A phenylalanine marks the site on this target, a DUF4279 domain-containing protein from Pseudomonadota. It sits on a strand, with other aromatic side chains and several arginines nearby, and the starting design, an 82-residue minibinder, rests against it.

Target sequence: MGGPFNRLFFELNISGDDLDPDEITEILGVVPDLCYRKDDERPRGSQYYKTGGWDLQSGEVLLSNGGTGEAEFEKWVQSLPVEKAAWTIIQERFTVRVRLIGYTDQWNADFVVSPTAIVELANRGLPLMIEPFLSLDEPDA

Starting binder: GSRYRVIARAFRVGDRAHVFYKIRDKKTNRLYPGHIVGPASDDAIALSPGSQYDADEVFDILIEFAEENDPKEFERLRRIRQ

The two are predicted to dock like this:
Amino acid sequence: MGGPFNRLFFELNISGDDLDPDEITEILGVVPDLCYRKDDERPRGSQYYKTGGWDLQSGEVLLSNGGTGEAEFEKWVQSLPVEKAAWTIIQERFTVRVRLIGYTDQWNADFVVSPTAIVELANRGLPLMIEPFLSLDEPDA
Amino acid sequence: GSRYRVIARAFRVGDRAHVFYKIRDKKTNRLYPGHIVGPASDDAIALSPGSQYDADEVFDILIEFAEENDPKEFERLRRIRQ
């Protein structure tokens, strides 16, 4: 009865008040898609960043016909830095989340996390956060 | 506290930024999902860590992004806030 999410995105997020993005980049050897320090001014808004951030993003996941994103998530997780020692150093000071983000306007959606993806996350010591955007009801429709 | 619960996530897709949001008006219990598309920029991408802002601040950021990039969503967001 469940079907795939309409849109899927994967993200690795590192956050913390004392986060220096250059330090994270050096430790991981990977350039982020987005980074900032606490109290940096947002480029166009009236707000300031309330904590530091460092993010890798998959972009929108292109699903094959009949696919749910399982293989794509596995492949994306496998592409993350493999060295647990690097992740351990980072997690001693900062919050790290691997985010699985889905959007659906259907009754339900399902997603299968492969055993390989689970092992790859565990080997790095990375928690998984699942963030569904479900549009099941319109108020007072 | 805030009248609203707001969740927003922004992602780069090619040369565009896609911002997905849900707004719950706690006073009316209405739920407003939405999607804004604009040029990829640091502003759009920086909406991804929405947990660092309270709900009213996220709402303001959404309105600012919509004002520059999606007049239809800008007017919709303003009407929701009324």

All structures and binding effects here come from modelling, and none has been measured.

The phenylalanine is target F133, met by binder I7, R9 and K22. The binder's strands also cover target R7, F9 and I101, while its helices and a connecting loop face the target loop from R42 to T51. Each step makes substitutions in the template, the best design so far, which at first is the starting binder.

What happens with R9->Y, Y21->V and K22->L in the binder's strands, plus S48->N in its first helix?

Prediction: The modelled interface deteriorates, and the template stays. Binder R9 had a salt bridge to target E131, and binder K22 a hydrogen bond to the backbone of target L134. Tyrosine cannot form that salt bridge, nor a leucine side chain that bond. These losses may matter, but the variant has no reliable placement in which to check.

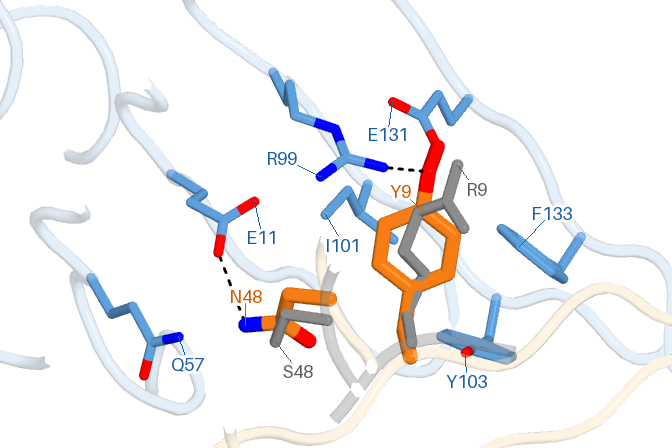
R9->Y and S48->N near target E11, R99, E131 and F133, with old side chains gray, new ones orange and target residues blue. Only one of the repeated predictions is pictured each time, with dashes for its possible hydrogen bonds; the text counts only contacts that most of the models share.

How does the binder fare with P33->G in its third strand, I45->L and E73->V in helices, and P49->N in a loop?

Prediction: Predicted binding is improved, making this the template. The binder shifts position. Where its proline lay against target S135, G33 forms a backbone-to-backbone hydrogen bond with target L136, plausibly because glycine has the amide hydrogen and flexibility that proline lacks. Binder N49 adds hydrogen bonds to target N13 and Y36, L45 only grazes target L34, and V73 makes no lasting contact. The new bonds are likely contributors, though neither substitution is tested alone.

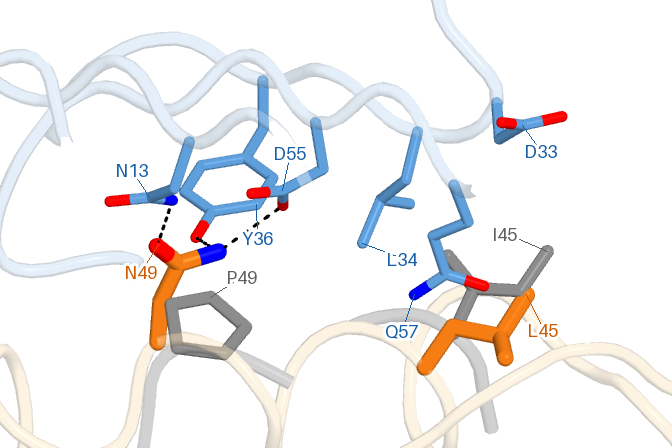
P49->N and I45->L with target N13, L34 and Y36.

What follows from F20->V in the second strand and D42->N in the first helix?

Prediction: Predicted binding is reduced, so both are dropped. Binder F20 spanned target R7, F9, Y103 and F133, and binder D42 lay against target L34. The variant finds no dependable pose. Valine is probably too small to cover that largely aromatic patch, although the lost charge at binder position 42 may contribute.

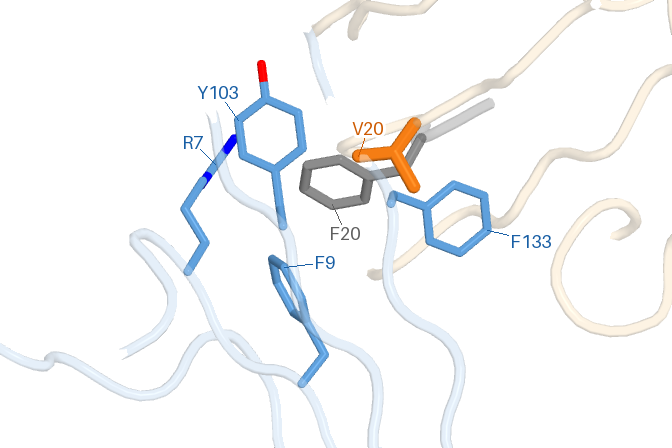
F20->V with target R7, F9, Y103 and F133.

What is the effect of H35->W in the third strand with E57->Q in the second helix?

Prediction: The modelled interface deteriorates, and neither is kept. Binder W35 rests on target Y103, which histidine only brushed. However, binder Q57 makes a neutral hydrogen bond to target K50 in place of a salt bridge, and binder F11 loses target Q57. These costs may outweigh the larger ring.

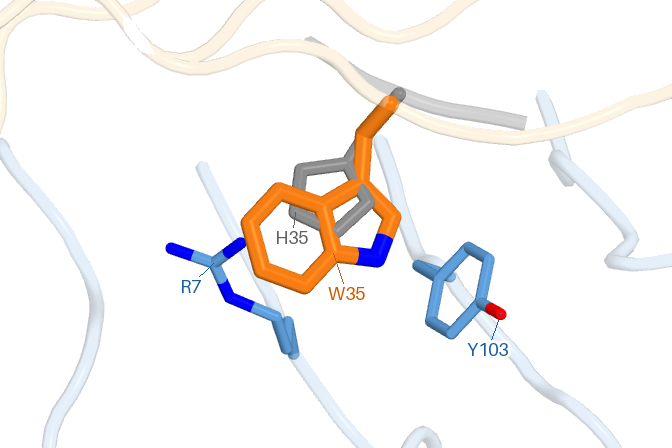
H35->W beside target R7 and Y103.

Next come V13->Y in the first strand and D43->S, R76->N and R79->S in the helices. How do they fare?

Prediction: The template stands, as predicted binding is reduced. Binder V13 touched target F9, binder D43 paired with target R42, and binder R76 bonded to the backbone of target L136; binder R79 had no regular partner. Crowding by tyrosine or loss of those polar links could be responsible, but without a credible pose the cause stays open.

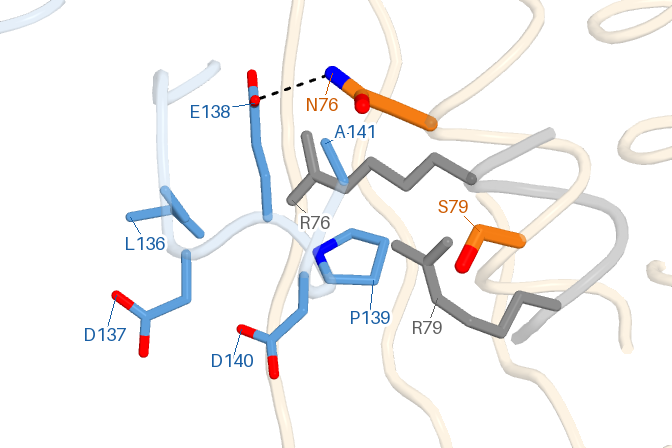
R76->N and R79->S near the target segment from L136 to A141.

What about A10->Q in the first strand and Q52->M in the loop before the second helix?

Prediction: The modelled interface deteriorates, and the pair is set aside. Binder position 10 keeps its backbone hydrogen bond to target Q57. Binder M52 still touches target T51, but lacks glutamine's contact with target Y36 and its bond to the backbone of target K50. Binder links to target R42 and R44 also go. Methionine has similar reach but no amide, which this spot seems to need.

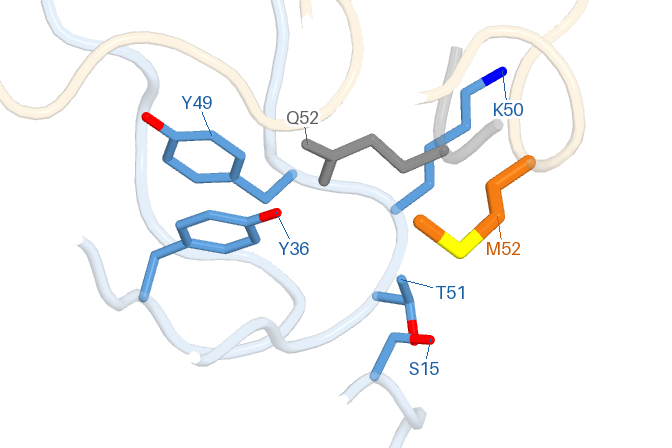
Q52->M among target Y36, Y49, K50 and T51.

Where do H18->V and R24->Y, both in the second strand, lead?

Prediction: The modelled interface improves, and both enter the template. Binder V18 lies against target R7, to which histidine had hydrogen-bonded. Binder F20 now reaches target I101, and binder H35 bonds to target Y103. Position 24 of the binder has no stable contact before or after. Valine suits strands and may let the sheet settle more snugly, though the two effects cannot be separated.

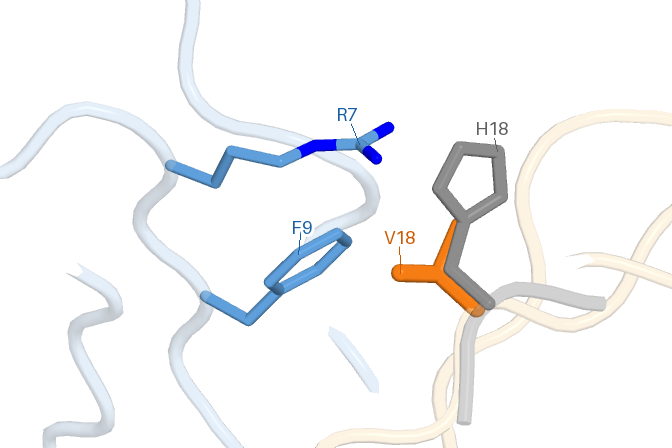
H18->V beside target R7 and F9.

How does the design respond to L31->N in the third strand and E68->K in the second helix?

Prediction: Predicted binding is improved, and the template takes both. The substituted residues do not explain this: binder position 31 only skims target L136 either way, and binder K68 gives up a salt bridge to target R44. The benefit may be indirect, since binder Q52 gains a backbone hydrogen bond with target R42 and contact with target Y49 and K50, even as some contacts elsewhere lapse.

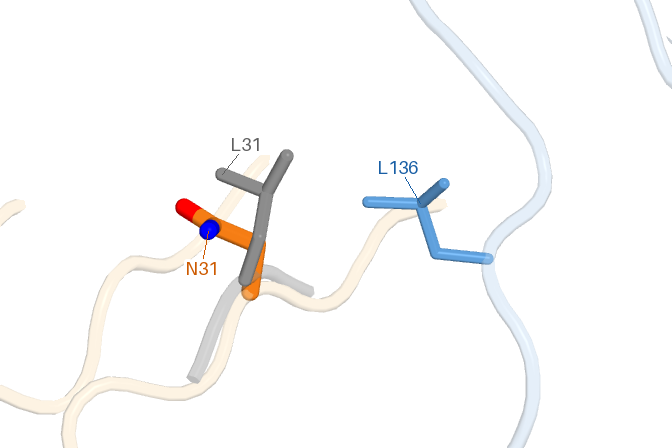
L31->N next to target L136.

What comes of F20->W in the second strand together with A46->Y in the first helix?

Prediction: The modelled interface deteriorates sharply, and the template is retained. No convincing pose emerges. Binder F20 fitted among target R7, F9, I101, Y103 and F133, while binder A46 lightly met target P43 and Y49. Either enlargement could cause crowding. Together with the valine variant, this suggests that phenylalanine is the fitting size, although each test included a second substitution.

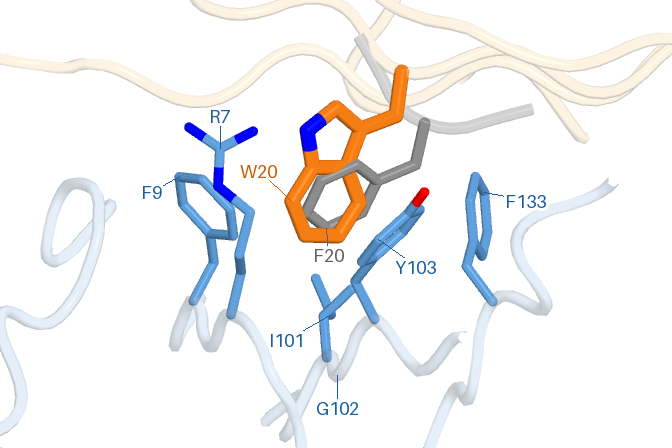
F20->W among target R7, F9, I101, Y103 and F133.

What results from Y21->Q in the second strand with D43->S, L45->A and E57->H in the helices?

Prediction: Predicted binding is greatly reduced, and none is carried forward. Binder E57 had a salt bridge to target R42 and a hydrogen bond to target Q47, whereas the other three residues met the target only lightly. Removing two acids from the side facing a basic loop is a plausible cause, but the variant's placement is too uncertain to confirm it.

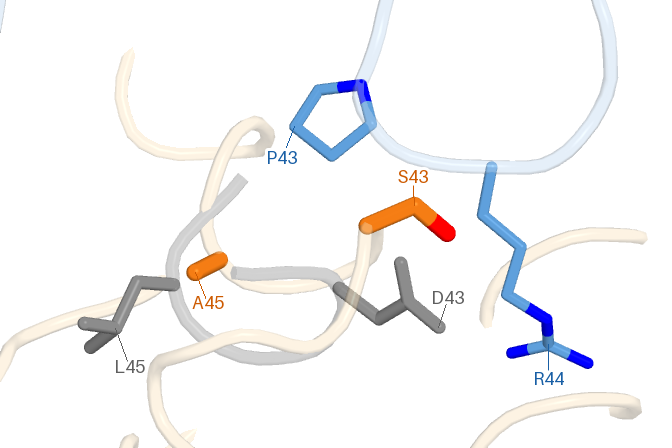
D43->S and L45->A near target P43 and R44.

How do the strand substitutions V18->H, Y21->F, G33->P and H35->R work out together?

Prediction: The template holds, because the modelled interface deteriorates severely. Binder V18 had lain against target R7 and F9, Y21 had grazed target F133, G33 had bonded to target L136, and H35 had rested on target Y103. Restoring histidine and proline may undo earlier gains, but with no trustworthy pose the blame cannot be divided.

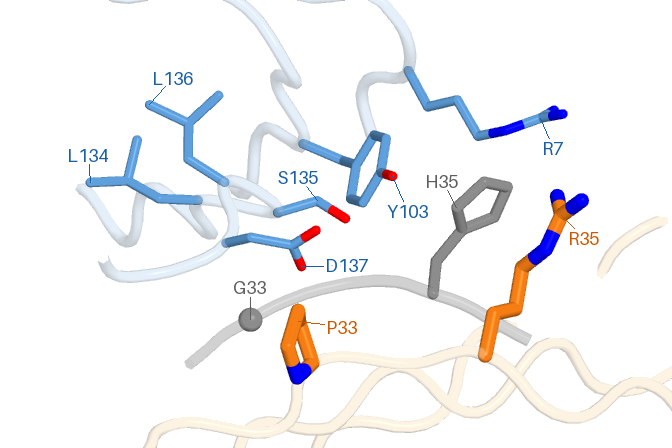
G33->P and H35->R with target R7, Y103 and L134 to D137.

What does F11->L in the first strand do when paired with Q52->Y in the loop?

Prediction: Predicted binding is reduced by a wide margin, leaving the template as it is. Binder L11 keeps target F9 and I101 but no longer reaches target Q57. Binder Q52 had nestled against target Y36, Y49 and K50, with hydrogen bonds to target R42, K50 and T51. Tyrosine merely brushes target K50, suggesting that its bulky ring cannot take the amide's place.

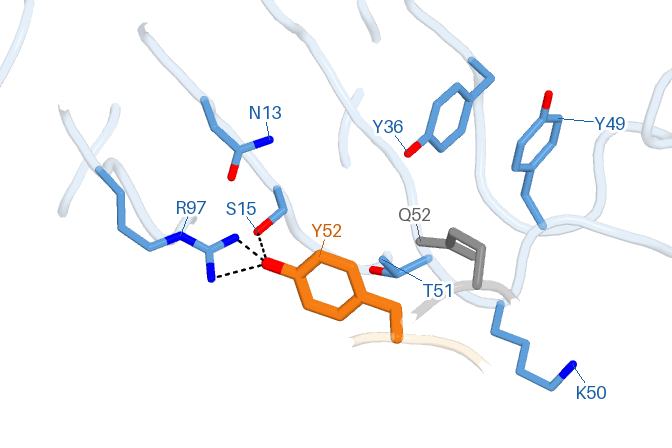
Q52->Y with target Y36, Y49, K50 and T51.

And if F11->L is paired with Q52->E?

Prediction: The modelled interface deteriorates, though less steeply, and the template stays. Binder L11 again misses target Q57, binder E52 hardly meets target K50, and binder E57 loses its salt bridge to target R42. With F11->L shared, glutamate appears less harmful than tyrosine. It matches glutamine's shape, but its side chain cannot donate a hydrogen bond to a backbone carbonyl.

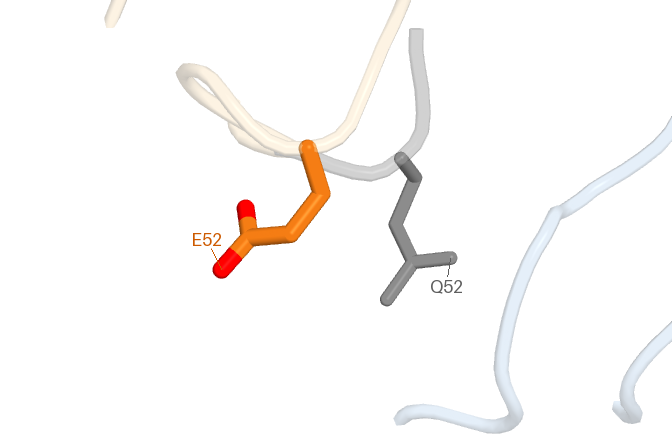
Q52->E, with the old binder laid onto the new pose and no target residue close enough to be drawn.

What happens with Y32->F and H35->S in the third strand, S51->N in the loop and E64->M in the second helix?

Prediction: Predicted binding is reduced, and all four are discarded. Binder F32 touches target D137 where tyrosine touched target P139. Binder S35 still meets target Y103, and binder N51 stays marginal at target K50. Binder M64 lies against target R44 but cannot keep glutamate's salt bridge. That loss may outweigh new links from binder R30 and N31 to the target's tail.

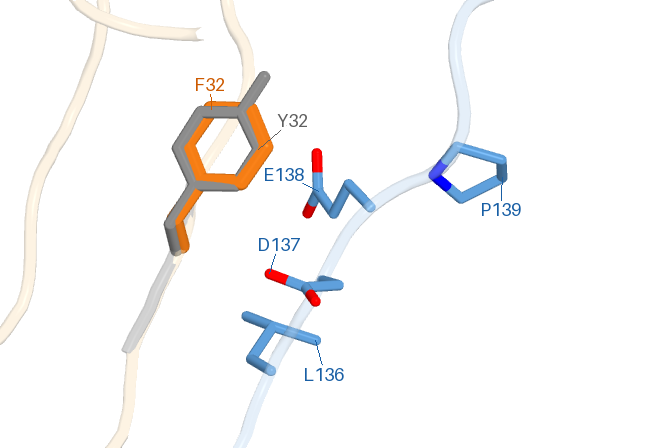
Y32->F beside target L136, D137, E138 and P139.

What is the outcome of H35->R with V37->E, both in the third strand?

Prediction: The modelled interface improves, and this becomes the template. Binder E37 forms a salt bridge with target R7, which valine scarcely reached. Binder R35 keeps the contact with target Y103 but brings a positive charge close to target R7. The new acid may offset that repulsion, so the gain belongs to the pair.

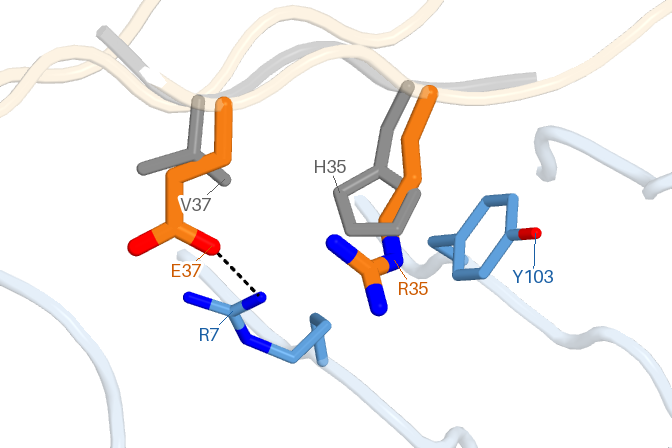
H35->R and V37->E with target R7 and Y103.

How does that strand respond to G33->P and R35->H?

Prediction: Predicted binding is strongly reduced, so neither is adopted. Binder P33 rests on target L134 and S135 without the backbone bond to target L136, and binder H35 hardly reaches target Y103. Binder F20 loses target I101, and binder K22 loses target P132 and F133. Histidine served in earlier templates, which points toward proline, though the two are not separated here.

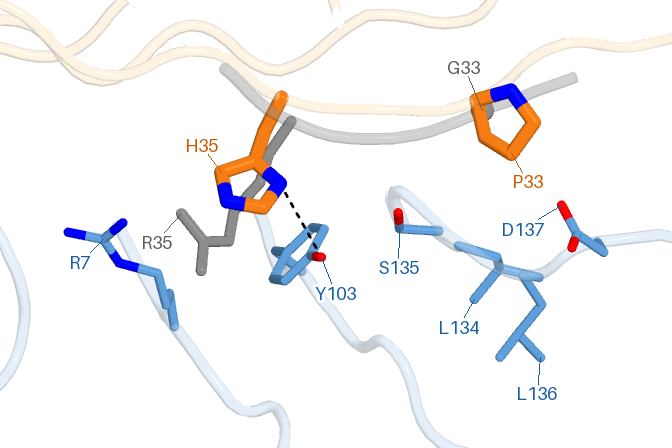
G33->P and R35->H with target R7, Y103, L134, S135 and L136.

What follows when G33->P is combined with R35->E, Q52->E and, in the third helix, R76->F?

Prediction: The modelled interface deteriorates markedly, and the template is kept. Binder E35 gains a salt bridge to target R7, but binder P33 again lacks the bond to target L136. Binder E52 loses glutamine's hydrogen bonds, and binder F76 leaves target D137. The pose moves, costing binder F11, V13 and F20 some packing. One favorable charge pair apparently cannot repay so much.

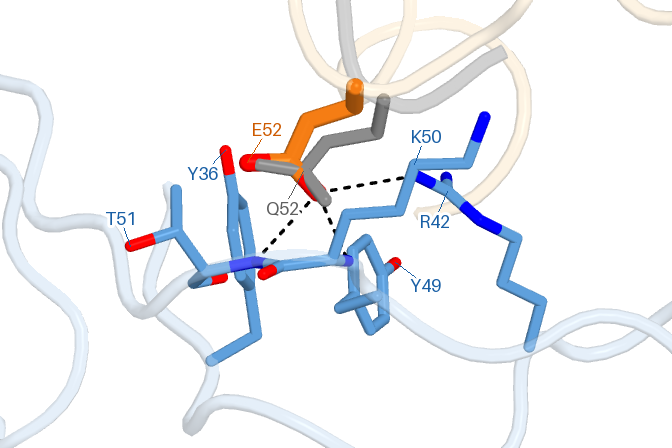
Q52->E with target Y36, R42, Y49, K50 and T51.

What do A40->D and S41->P do in the loop before the first helix?

Prediction: Predicted binding is reduced, and the template remains. Neither binder position had a lasting contact; now D40 just reaches target R44 and P41 still has none. Binder D43 gains a salt bridge to target R42, but binder N49 and Q52 lose their packing against target Y36, and Q52 loses its backbone bond to target R42. A stiffer loop may be displacing the residues that follow it.

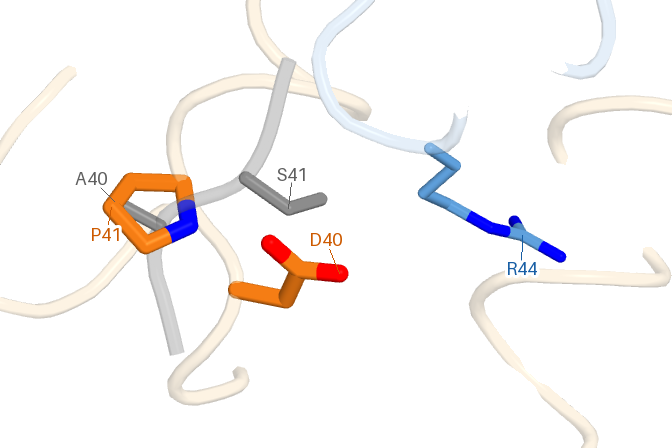
A40->D and S41->P near target R44, with the old binder laid onto the new pose.

The best design overall carries P33->G, I45->L, P49->N, E73->V, H18->V, R24->Y, L31->N, E68->K, H35->R and V37->E. Its predicted binding is greatly improved over the start, and its interface is modelled with confidence.

Final binder: GSRYRVIARAFRVGDRAVVFYKIYDKKTNRNYGGRIEGPASDDALALSNGSQYDADEVFDILIEFAEKNDPKVFERLRRIRQ

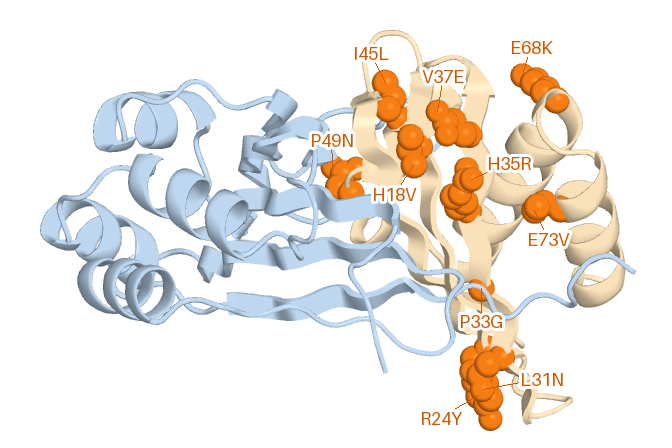
The whole final complex, with the target pale blue, the binder pale orange and side chains that differ from the start as orange spheres.

For this target, the predictions favor a nonpolar cover over target F9, I101, Y103 and F133, supplied by binder F11 and F20 with smaller I7, V13 and V18 around them. Binder R9 pairs with target E131, and binder K22 bonds to the backbone of target P132. They also favor glycine at binder position 33, whose backbone bonds to target L136, and neutral amides at binder positions 49 and 52, facing target Y36 and the loop around K50. Acids suit the target's basic residues: binder E37 for R7, D54 for K50, E57 for R42 and E64 for R44. Binder R35 rests on target Y103, with E37 alongside.

Since the substitutions came in groups, the cautions are inferences. The predictions argue against proline at binder position 33, resizing binder F11 or F20, replacing binder Q52, neutralizing binder E57 or E64, and adding a contact at the expense of the packing and backbone bonds already in place.